The target was dihydroneopterin aldolase from Synergistota.

Target sequence: MLYTLVVEGMRFHAFHGSLEVERELGQVLDISINFSYRAEPGEEDLPEKTFPYQKAYEIVQSIVMNTKFRTAEALALAISRQLLKGCPTGEFVQTTIKRGQLYVPGVLDHVGVTVEVCREDLED

Starting minibinder: GEEEKERIRRQMERIRENIERLRRKQEEILREDPDGEEAQLKLRMIEFNIEFLREDLKRLEWLLQQ

Predicted complex (target, then binder):
Amino acid sequence: MLYTLVVEGMRFHAFHGSLEVERELGQVLDISINFSYRAEPGEEDLPEKTFPYQKAYEIVQSIVMNTKFRTAEALALAISRQLLKGCPTGEFVQTTIKRGQLYVPGVLDHVGVTVEVCREDLED
Amino acid sequence: GEEEKERIRRQMERIRENIERLRRKQEEILREDPDGEEAQLKLRMIEFNIEFLREDLKRLEWLLQQ
Repeated sequence: MLYTLVVEGMRFHAFHGSLEVERELGQVLDISINFSYRAEPGEEDLPEKTFPYQKAYEIVQSIVMNTKFRTAEALALAISRQLLKGCPTGEFVQTTIKRGQLYVPGVLDHVGVTVEVCREDLED
Repeated sequence: GEEEKERIRRQMERIRENIERLRRKQEEILREDPDGEEAQLKLRMIEFNIEFLREDLKRLEWLLQQ
């Protein structure tokens, strides 16, 4: 069976961004993941055969707080790769990063990027 | 457990340090030249960041008391 762990709305103050002010002052990033993993039939009620959200959160937090990327794409890719490395039964992950501090003359709620990474993509 | 509480304490320390750094930057801007567009953008960003960090700190303080 293929299951998807959903963790939405993980928010962090961190120093990612292409603008100097973003790297100097930091910004709040909203990060969500959909992480797909496989477990055998009959294992669904075994906690050790699931991917716990606490571990997923710790991996995301570690990448966000210990790296400094100029683009949300690079950050989302780094998070996605580490999530897959942290769970051998993981098959793919969709990572979304959203931000609300926008520098355009217009009205919108947020801008974001989504990356999709499968296990085969780890080999580069 | 005690390892989880220690992680929370370290996270709280980093947040306090970050708030203090942002407050010092805020004071510097206010003291030197607060009126320009770039200064006002920085002041707004600092205020928003501090507000978020203070809320995050309150949540972590609550978790330590459980």

All structures and effects described here came from computational prediction, and none was confirmed by experiment.

## Step 1: positions 7 and 48

As a result of lysine in place of both Arg7 and Phe48 in the binder, predicted affinity was gained. Position 7, in the first helix, made no steady contact either way. In the second helix, Phe48 had rested on target Val28, whereas Lys48 hydrogen-bonded to the backbone of target Gly100, and binder Met45 now reached target Gln101. A flexible amine may have suited this exposed backbone, although neither mutation was tested alone. This design became the parent, the one on which further mutations were made.

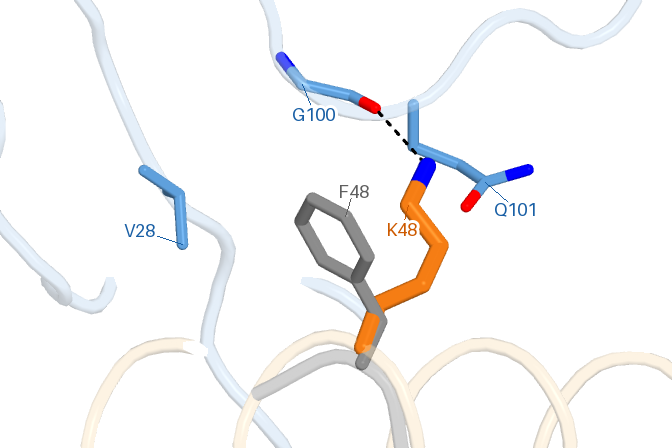
Lysine in place of Phe48 near target Val28, Gly100 and Gln101, with the old side chain gray, the new one orange and target residues blue. These views use one predicted model apiece and draw its polar contacts as dashes; the discussion ignores those that don't recur across predictions.

## Step 2: positions 21 and 48

Once tryptophan stood in place of Arg21 and asparagine in place of Lys48, predicted affinity was lower. Arg21, in the first helix, had lain against target Phe15 and hydrogen-bonded to the backbone of target Glu24. Trp21 instead leaned on target Leu25, which binder Leu22 stopped touching. The shorter Asn48 lost the bond to Gly100 and only grazed Val28. Either missing backbone bond could have mattered, and the parent was kept.

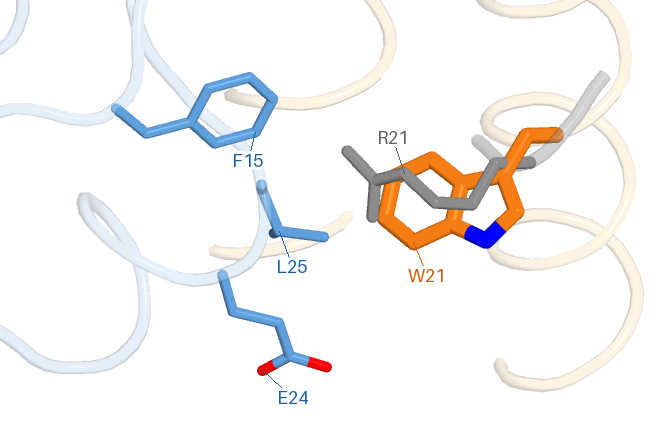
Tryptophan in place of Arg21, with target Phe15, Glu24 and Leu25.

## Step 3: positions 42 and 45

For the variant with arginine in place of Lys42 and histidine in place of Met45, predicted affinity fell sharply. Arg42, in the second helix, traded packing on target Val21 and Leu25 for a salt bridge with Glu24. His45 kept methionine's partners and added hydrogen bonds to target Val21, Gly26, Gln101 and Tyr103. Meanwhile, binder Asn18 and Arg21 lost their bonds to target His13 and Glu24. Burying a polar ring against greasy side chains may have cost more than its new bonds repaid. Both mutations were dropped.

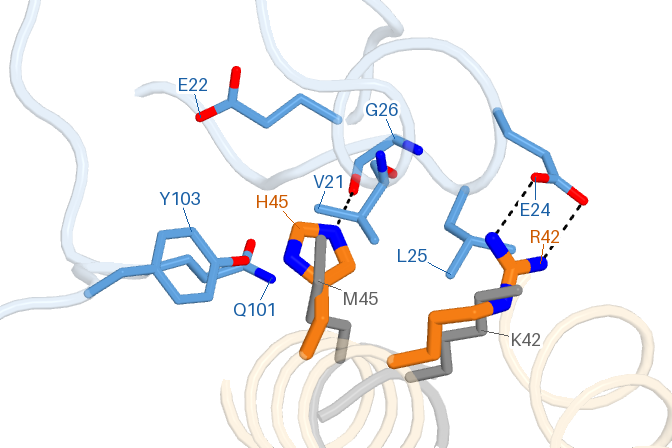
Histidine in place of Met45 and arginine in place of Lys42, with target Val21, Glu24, Leu25, Gln101 and Tyr103.

## Step 4: positions 11 and 52

With asparagine in place of Gln11 and tryptophan in place of Phe52, the binder's modelled affinity dropped steeply. Gln11, in the first helix, had only brushed target Gln61, and Asn11 had no steady partner. Phe52, in the second helix, had covered the target's strand residues Arg11, Phe12, His13 and Val28. Trp52 lost Phe12 and His13, and binder Asn49 lost its bond to the Leu25 backbone, suggesting that the larger ring fitted poorly. The parent stayed.

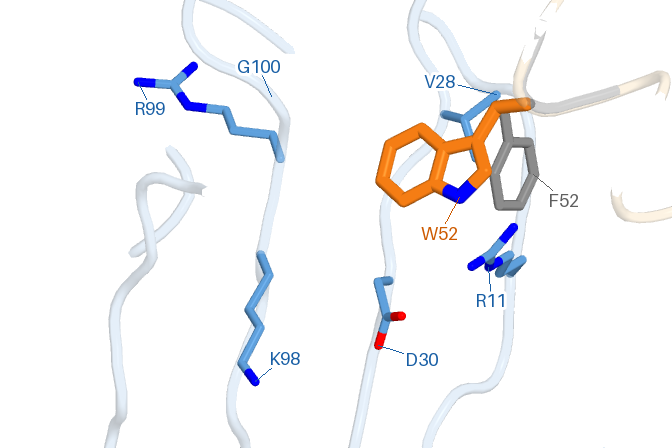
Tryptophan in place of Phe52 near target Arg11 and Val28, with the old binder laid onto the new pose.

## Step 5: position 21

The binder received tyrosine in place of Arg21, and the predicted outcome was an improvement. Tyrosine gave up the contact with target Phe15 but preserved the hydrogen bond to the Glu24 backbone. Binder Lys25 now packed against target Glu24 and Leu25, and Lys42 formed a salt bridge with Glu24, although Asn18 lost its bond to His13. A stiffer hydrogen-bond donor may have helped the neighboring lysines settle around this target helix. This became the parent.

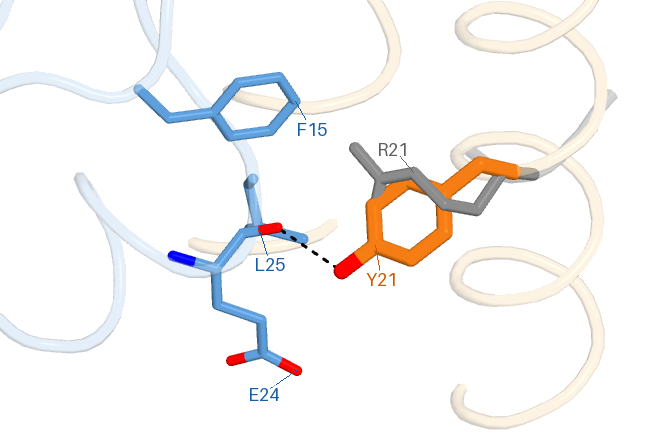
Tyrosine in place of Arg21, with target Phe15, Glu24 and Leu25.

## Step 6: position 5

Leucine in place of Lys5 gave a binder predicted to be on par with the parent. Neither residue, early in the first helix, engaged the target steadily, so the charge there seemed dispensable. The mutation was not kept.

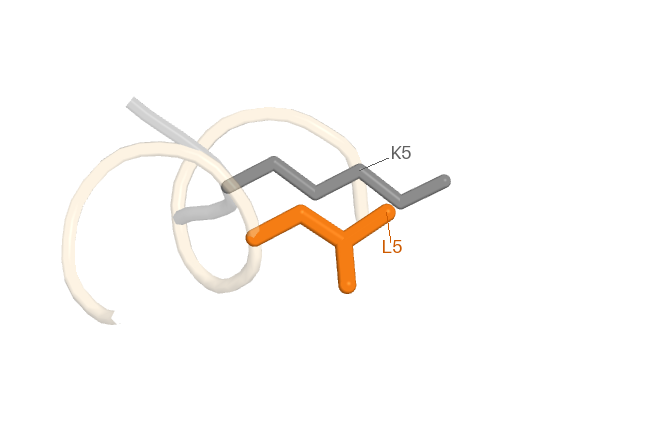
Leucine in place of Lys5, with no target residue close enough to draw.

## Step 7: positions 4 and 49

As a result of phenylalanine in place of Glu4 and proline in place of Asn49, much predicted affinity was lost. Position 4 had no steady partner before or after. Asn49, in the middle of the second helix, had hydrogen-bonded to the backbone of target Leu25 and Gly26. Proline still touched His13 but could not donate those bonds, and binder Met45 slipped off Leu25. The missing amide was the likely cause, perhaps compounded by proline straining the helix. The pair was discarded.

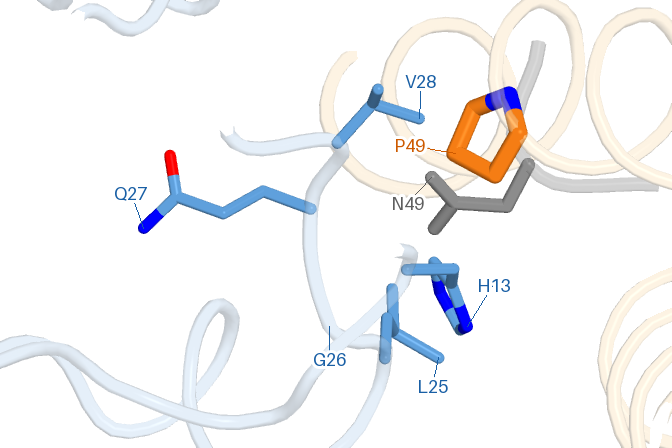
Proline in place of Asn49, with target His13, Leu25 and Gly26.

## Step 8: positions 21 and 52

Once isoleucine was in place of Tyr21 and glutamine in place of Phe52, computed affinity was far lower. Ile21 could not bond to the target's Glu24 backbone, and binder Lys25 lost its hold on Glu24 and Leu25. Gln52 retained only Val28 from the patch that phenylalanine had covered. New salt bridges, from binder Lys7 to target Glu58 and binder Asp56 to target Arg11, evidently did not compensate. The parent was retained.

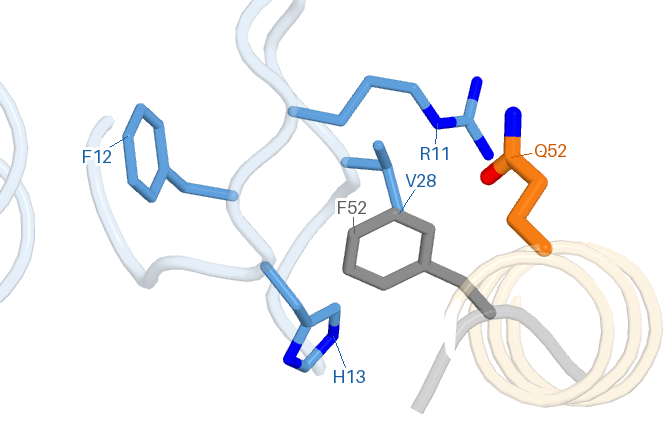
Glutamine in place of Phe52, with target Arg11, Phe12, His13 and Val28.

## Step 9: positions 11 and 38

For the variant carrying aspartate in place of Gln11 and methionine in place of Glu38, predicted affinity rose above the parent's. Asp11 hydrogen-bonded to target Gln61, as Gln11 had in the parent, and binder Lys7 now joined it. Met38, in the second helix, lightly touched target Val21 where glutamate had made no steady contact, and binder Met45 gained target Glu22. Aspartate may have positioned Lys7 one turn away, while methionine removed a charge near an acidic target helix. Their contributions could not be separated, and both passed into the new parent.

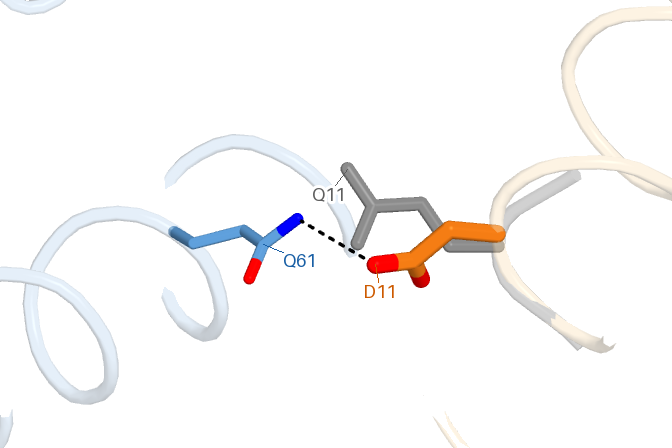
Aspartate in place of Gln11, with target Gln61.

## Step 10: positions 35 and 36

With glycine in place of Asp35 and serine in place of Gly36, predicted affinity stayed about where it was. Both sat in the loop joining the binder's helices, without steady target contact in either form. Neither was kept.

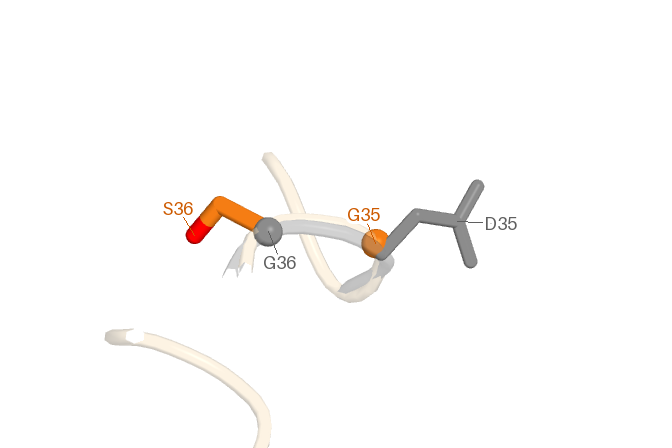
Glycine in place of Asp35 and serine in place of Gly36, with no target residue close enough to draw.

## Step 11: positions 15 and 59

Alanine was put in place of Ile15 and histidine in place of Arg59, with essentially no change in predicted binding. These positions, one in each helix, did not engage the target. Binder Met45 lost target Glu22 at no evident cost. The parent stood.

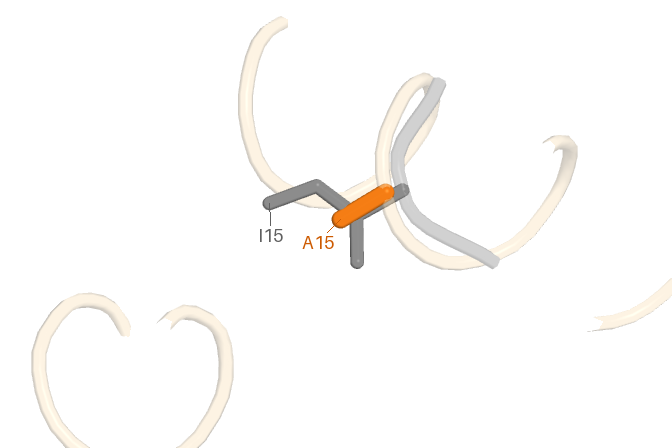
Alanine in place of Ile15, with no target residue close enough to draw.

## Step 12: position 64

Glutamate in place of Leu64 left a binder expected to match the parent. This end of the second helix had no steady target contact either way. Binder Met45 exchanged target Glu22 for Gln101, suggesting that these peripheral contacts mattered little. The mutation was set aside.

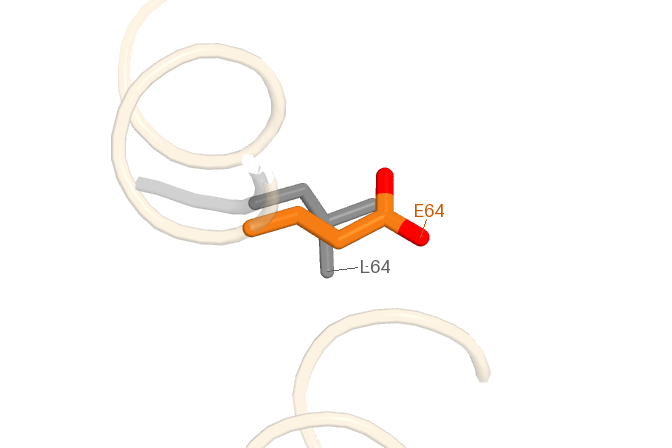
Glutamate in place of Leu64, with no target residue close enough to draw.

## Step 13: position 55

As a result of alanine in place of Glu55, predicted affinity was neither gained nor lost. Although just a turn from binder Phe52, neither side chain held a target residue. The parent kept its glutamate.

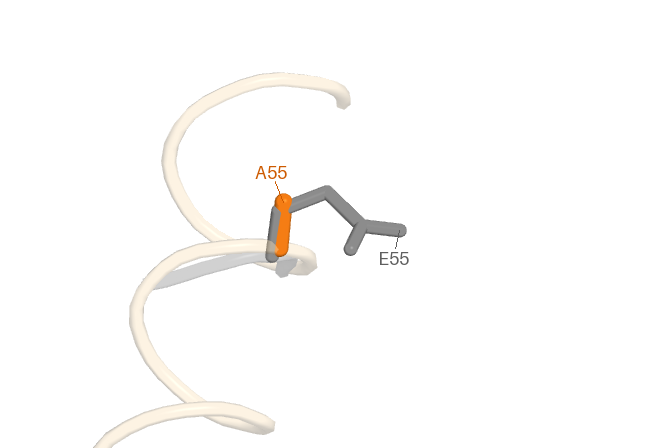
Alanine in place of Glu55, with no target residue close enough to draw.

## Step 14: positions 18 and 49

Once glutamate was in place of Asn18 and valine in place of Asn49, modelled affinity was much lower. Position 18, in the first helix, shifted from target Phe15 to His13. Val49 packed against His13 and Gln27 but, like proline, could not bond to the Leu25 and Gly26 backbone. Binder Lys7, Asp11 and Tyr21 also lost their hydrogen bonds. This again suggested that Asn49 anchored the interface, though Glu18 may have contributed. Both were dropped.

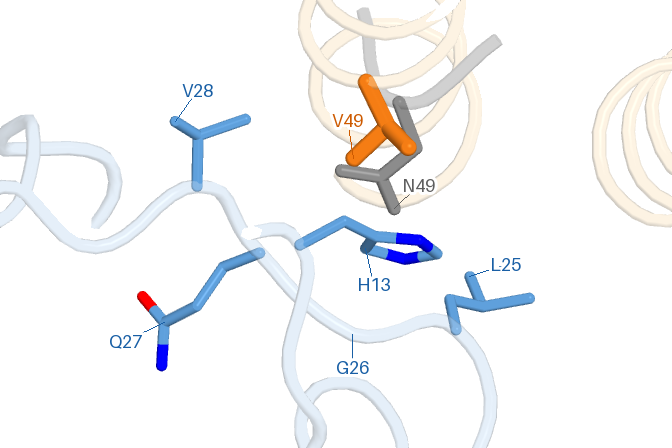
Valine in place of Asn49, with target His13, Leu25, Gly26 and Gln27.

## Step 15: positions 51 and 56

For the variant with aspartate in place of Glu51 and tyrosine in place of Asp56, predicted affinity stayed level. Neither original residue in the second helix had a steady partner, nor did Asp51. Tyr56 reached a hydrogen bond with target Tyr57, while binder Asn18 lost target Phe15 and Met45 lost Glu22. These changes may have offset each other or simply been minor. The parent was unchanged.

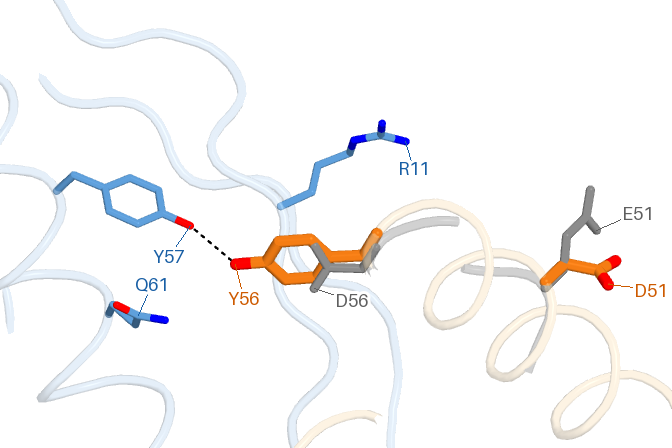
Tyrosine in place of Asp56 and aspartate in place of Glu51, with target Arg11, Tyr57 and Gln61.

## Step 16: positions 2 and 26

With arginine in place of both Glu2 and Gln26, the binder's expected affinity held steady. Neither first-helix position engaged the target, and the added positive charge found no partner. The mutations were not carried forward.

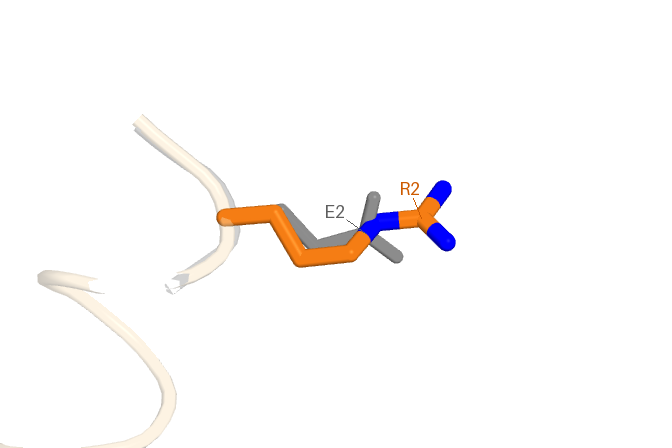
Arginine in place of Glu2, with no target residue close enough to draw.

## Step 17: positions 7 and 21

The binder was given isoleucine in place of Lys7 and serine in place of Tyr21, and predicted binding declined. Ile7 could not hydrogen-bond to target Gln61, and binder Asp11 let go of it too. Ser21 had a hydroxyl but was presumably too short to reach the Glu24 backbone. With the first helix loosened at both sites, neither mutation could be singled out. The parent remained.

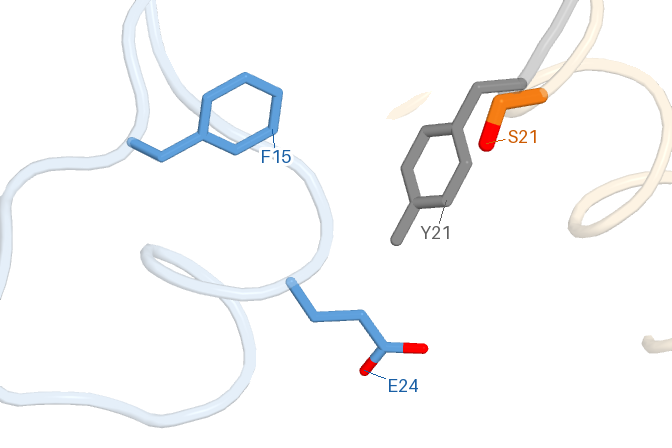
Serine in place of Tyr21, with target Phe15 and Glu24.

## Step 18: position 52

Methionine in place of Phe52 made what was predicted to be a far poorer binder than the parent. Met52 kept target Val28 and made a backbone hydrogen bond to Arg11, but no longer packed against Arg11, Phe12 or His13. This lone mutation suggested that hydrophobicity was insufficient. Together with the tryptophan and glutamine variants, it pointed to a need for a flat ring of phenylalanine's size. Phe52 stayed.

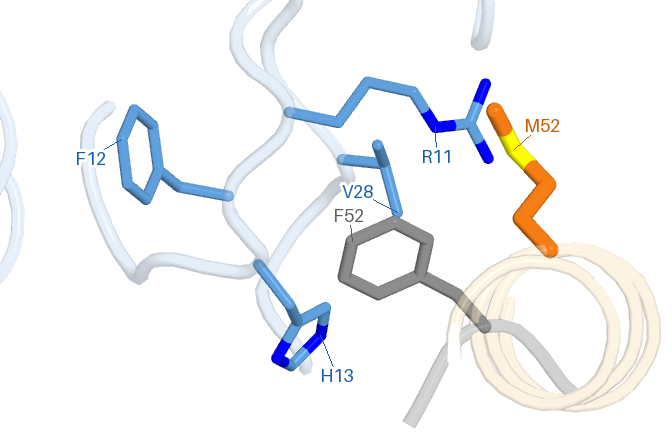
Methionine in place of Phe52, with target Arg11, Phe12, His13 and Val28.

## Step 19: positions 14 and 53

As a result of lysine in place of Arg14 and phenylalanine in place of Leu53, a great deal of predicted affinity was lost. Arg14 had lain against target Met65, which Lys14 did not hold. Phe53 touched target His13 as leucine had, but the first helix lost its contacts with target Gln61 and Phe15. The missing guanidinium or the bulkier ring could have displaced that helix. Neither was kept.

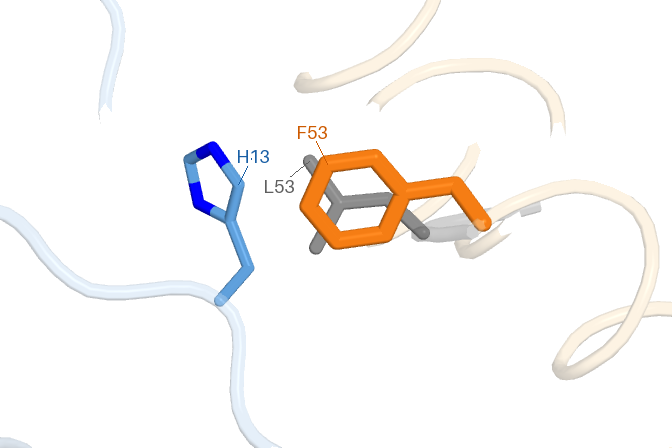
Phenylalanine in place of Leu53, with target His13.

## The final design

The best design came from step 9 and carried Lys7, Asp11, Tyr21, Met38 and Lys48. It was predicted to bind far better than the start, with a confidently modelled interface.

Final sequence: GEEEKEKIRRDMERIRENIEYLRRKQEEILREDPDGEMAQLKLRMIEKNIEFLREDLKRLEWLLQQ

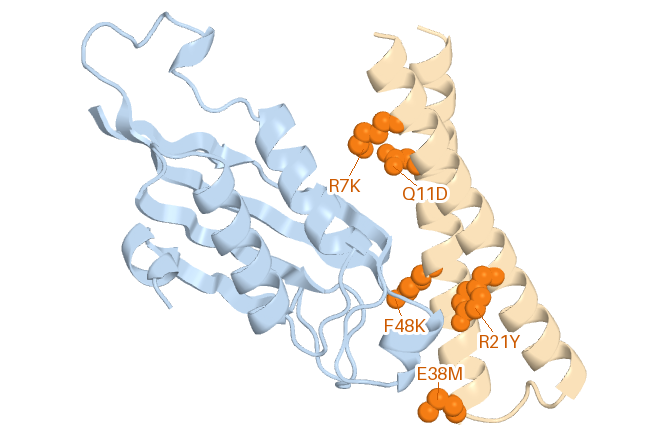
The final complex, with the target pale blue, the binder pale orange and side chains that differ from the start as orange spheres.

## What the target wanted

The predictions favored phenylalanine at binder position 52, spread across target Arg11, Phe12, His13 and Val28, and asparagine at 49, bonding to the Leu25 and Gly26 backbone. At 21 they favored a long donor able to reach the Glu24 backbone, with tyrosine ahead of arginine.

Around target Val21, Glu24 and Leu25, the favored design combined nonpolar Leu22, Met45 and Ile46 with Lys25 and Lys42, which supplied both packing and salt bridges. Binder Lys7 and Asp11 held target Gln61, while Arg14 rested on Met65 and Leu53 on His13. Evidence for these residues was weaker, since each was mutated only in pairs or not at all.

The predictions argued against larger, polar or flexible replacements for Phe52, nonpolar residues at 49 and, more tentatively, histidine at 45 or short side chains at 21. Extra hydrogen bonds did not rescue designs that lost central contacts, and mutations confined to the binder's loop, ends and other noncontacting positions made little predicted difference.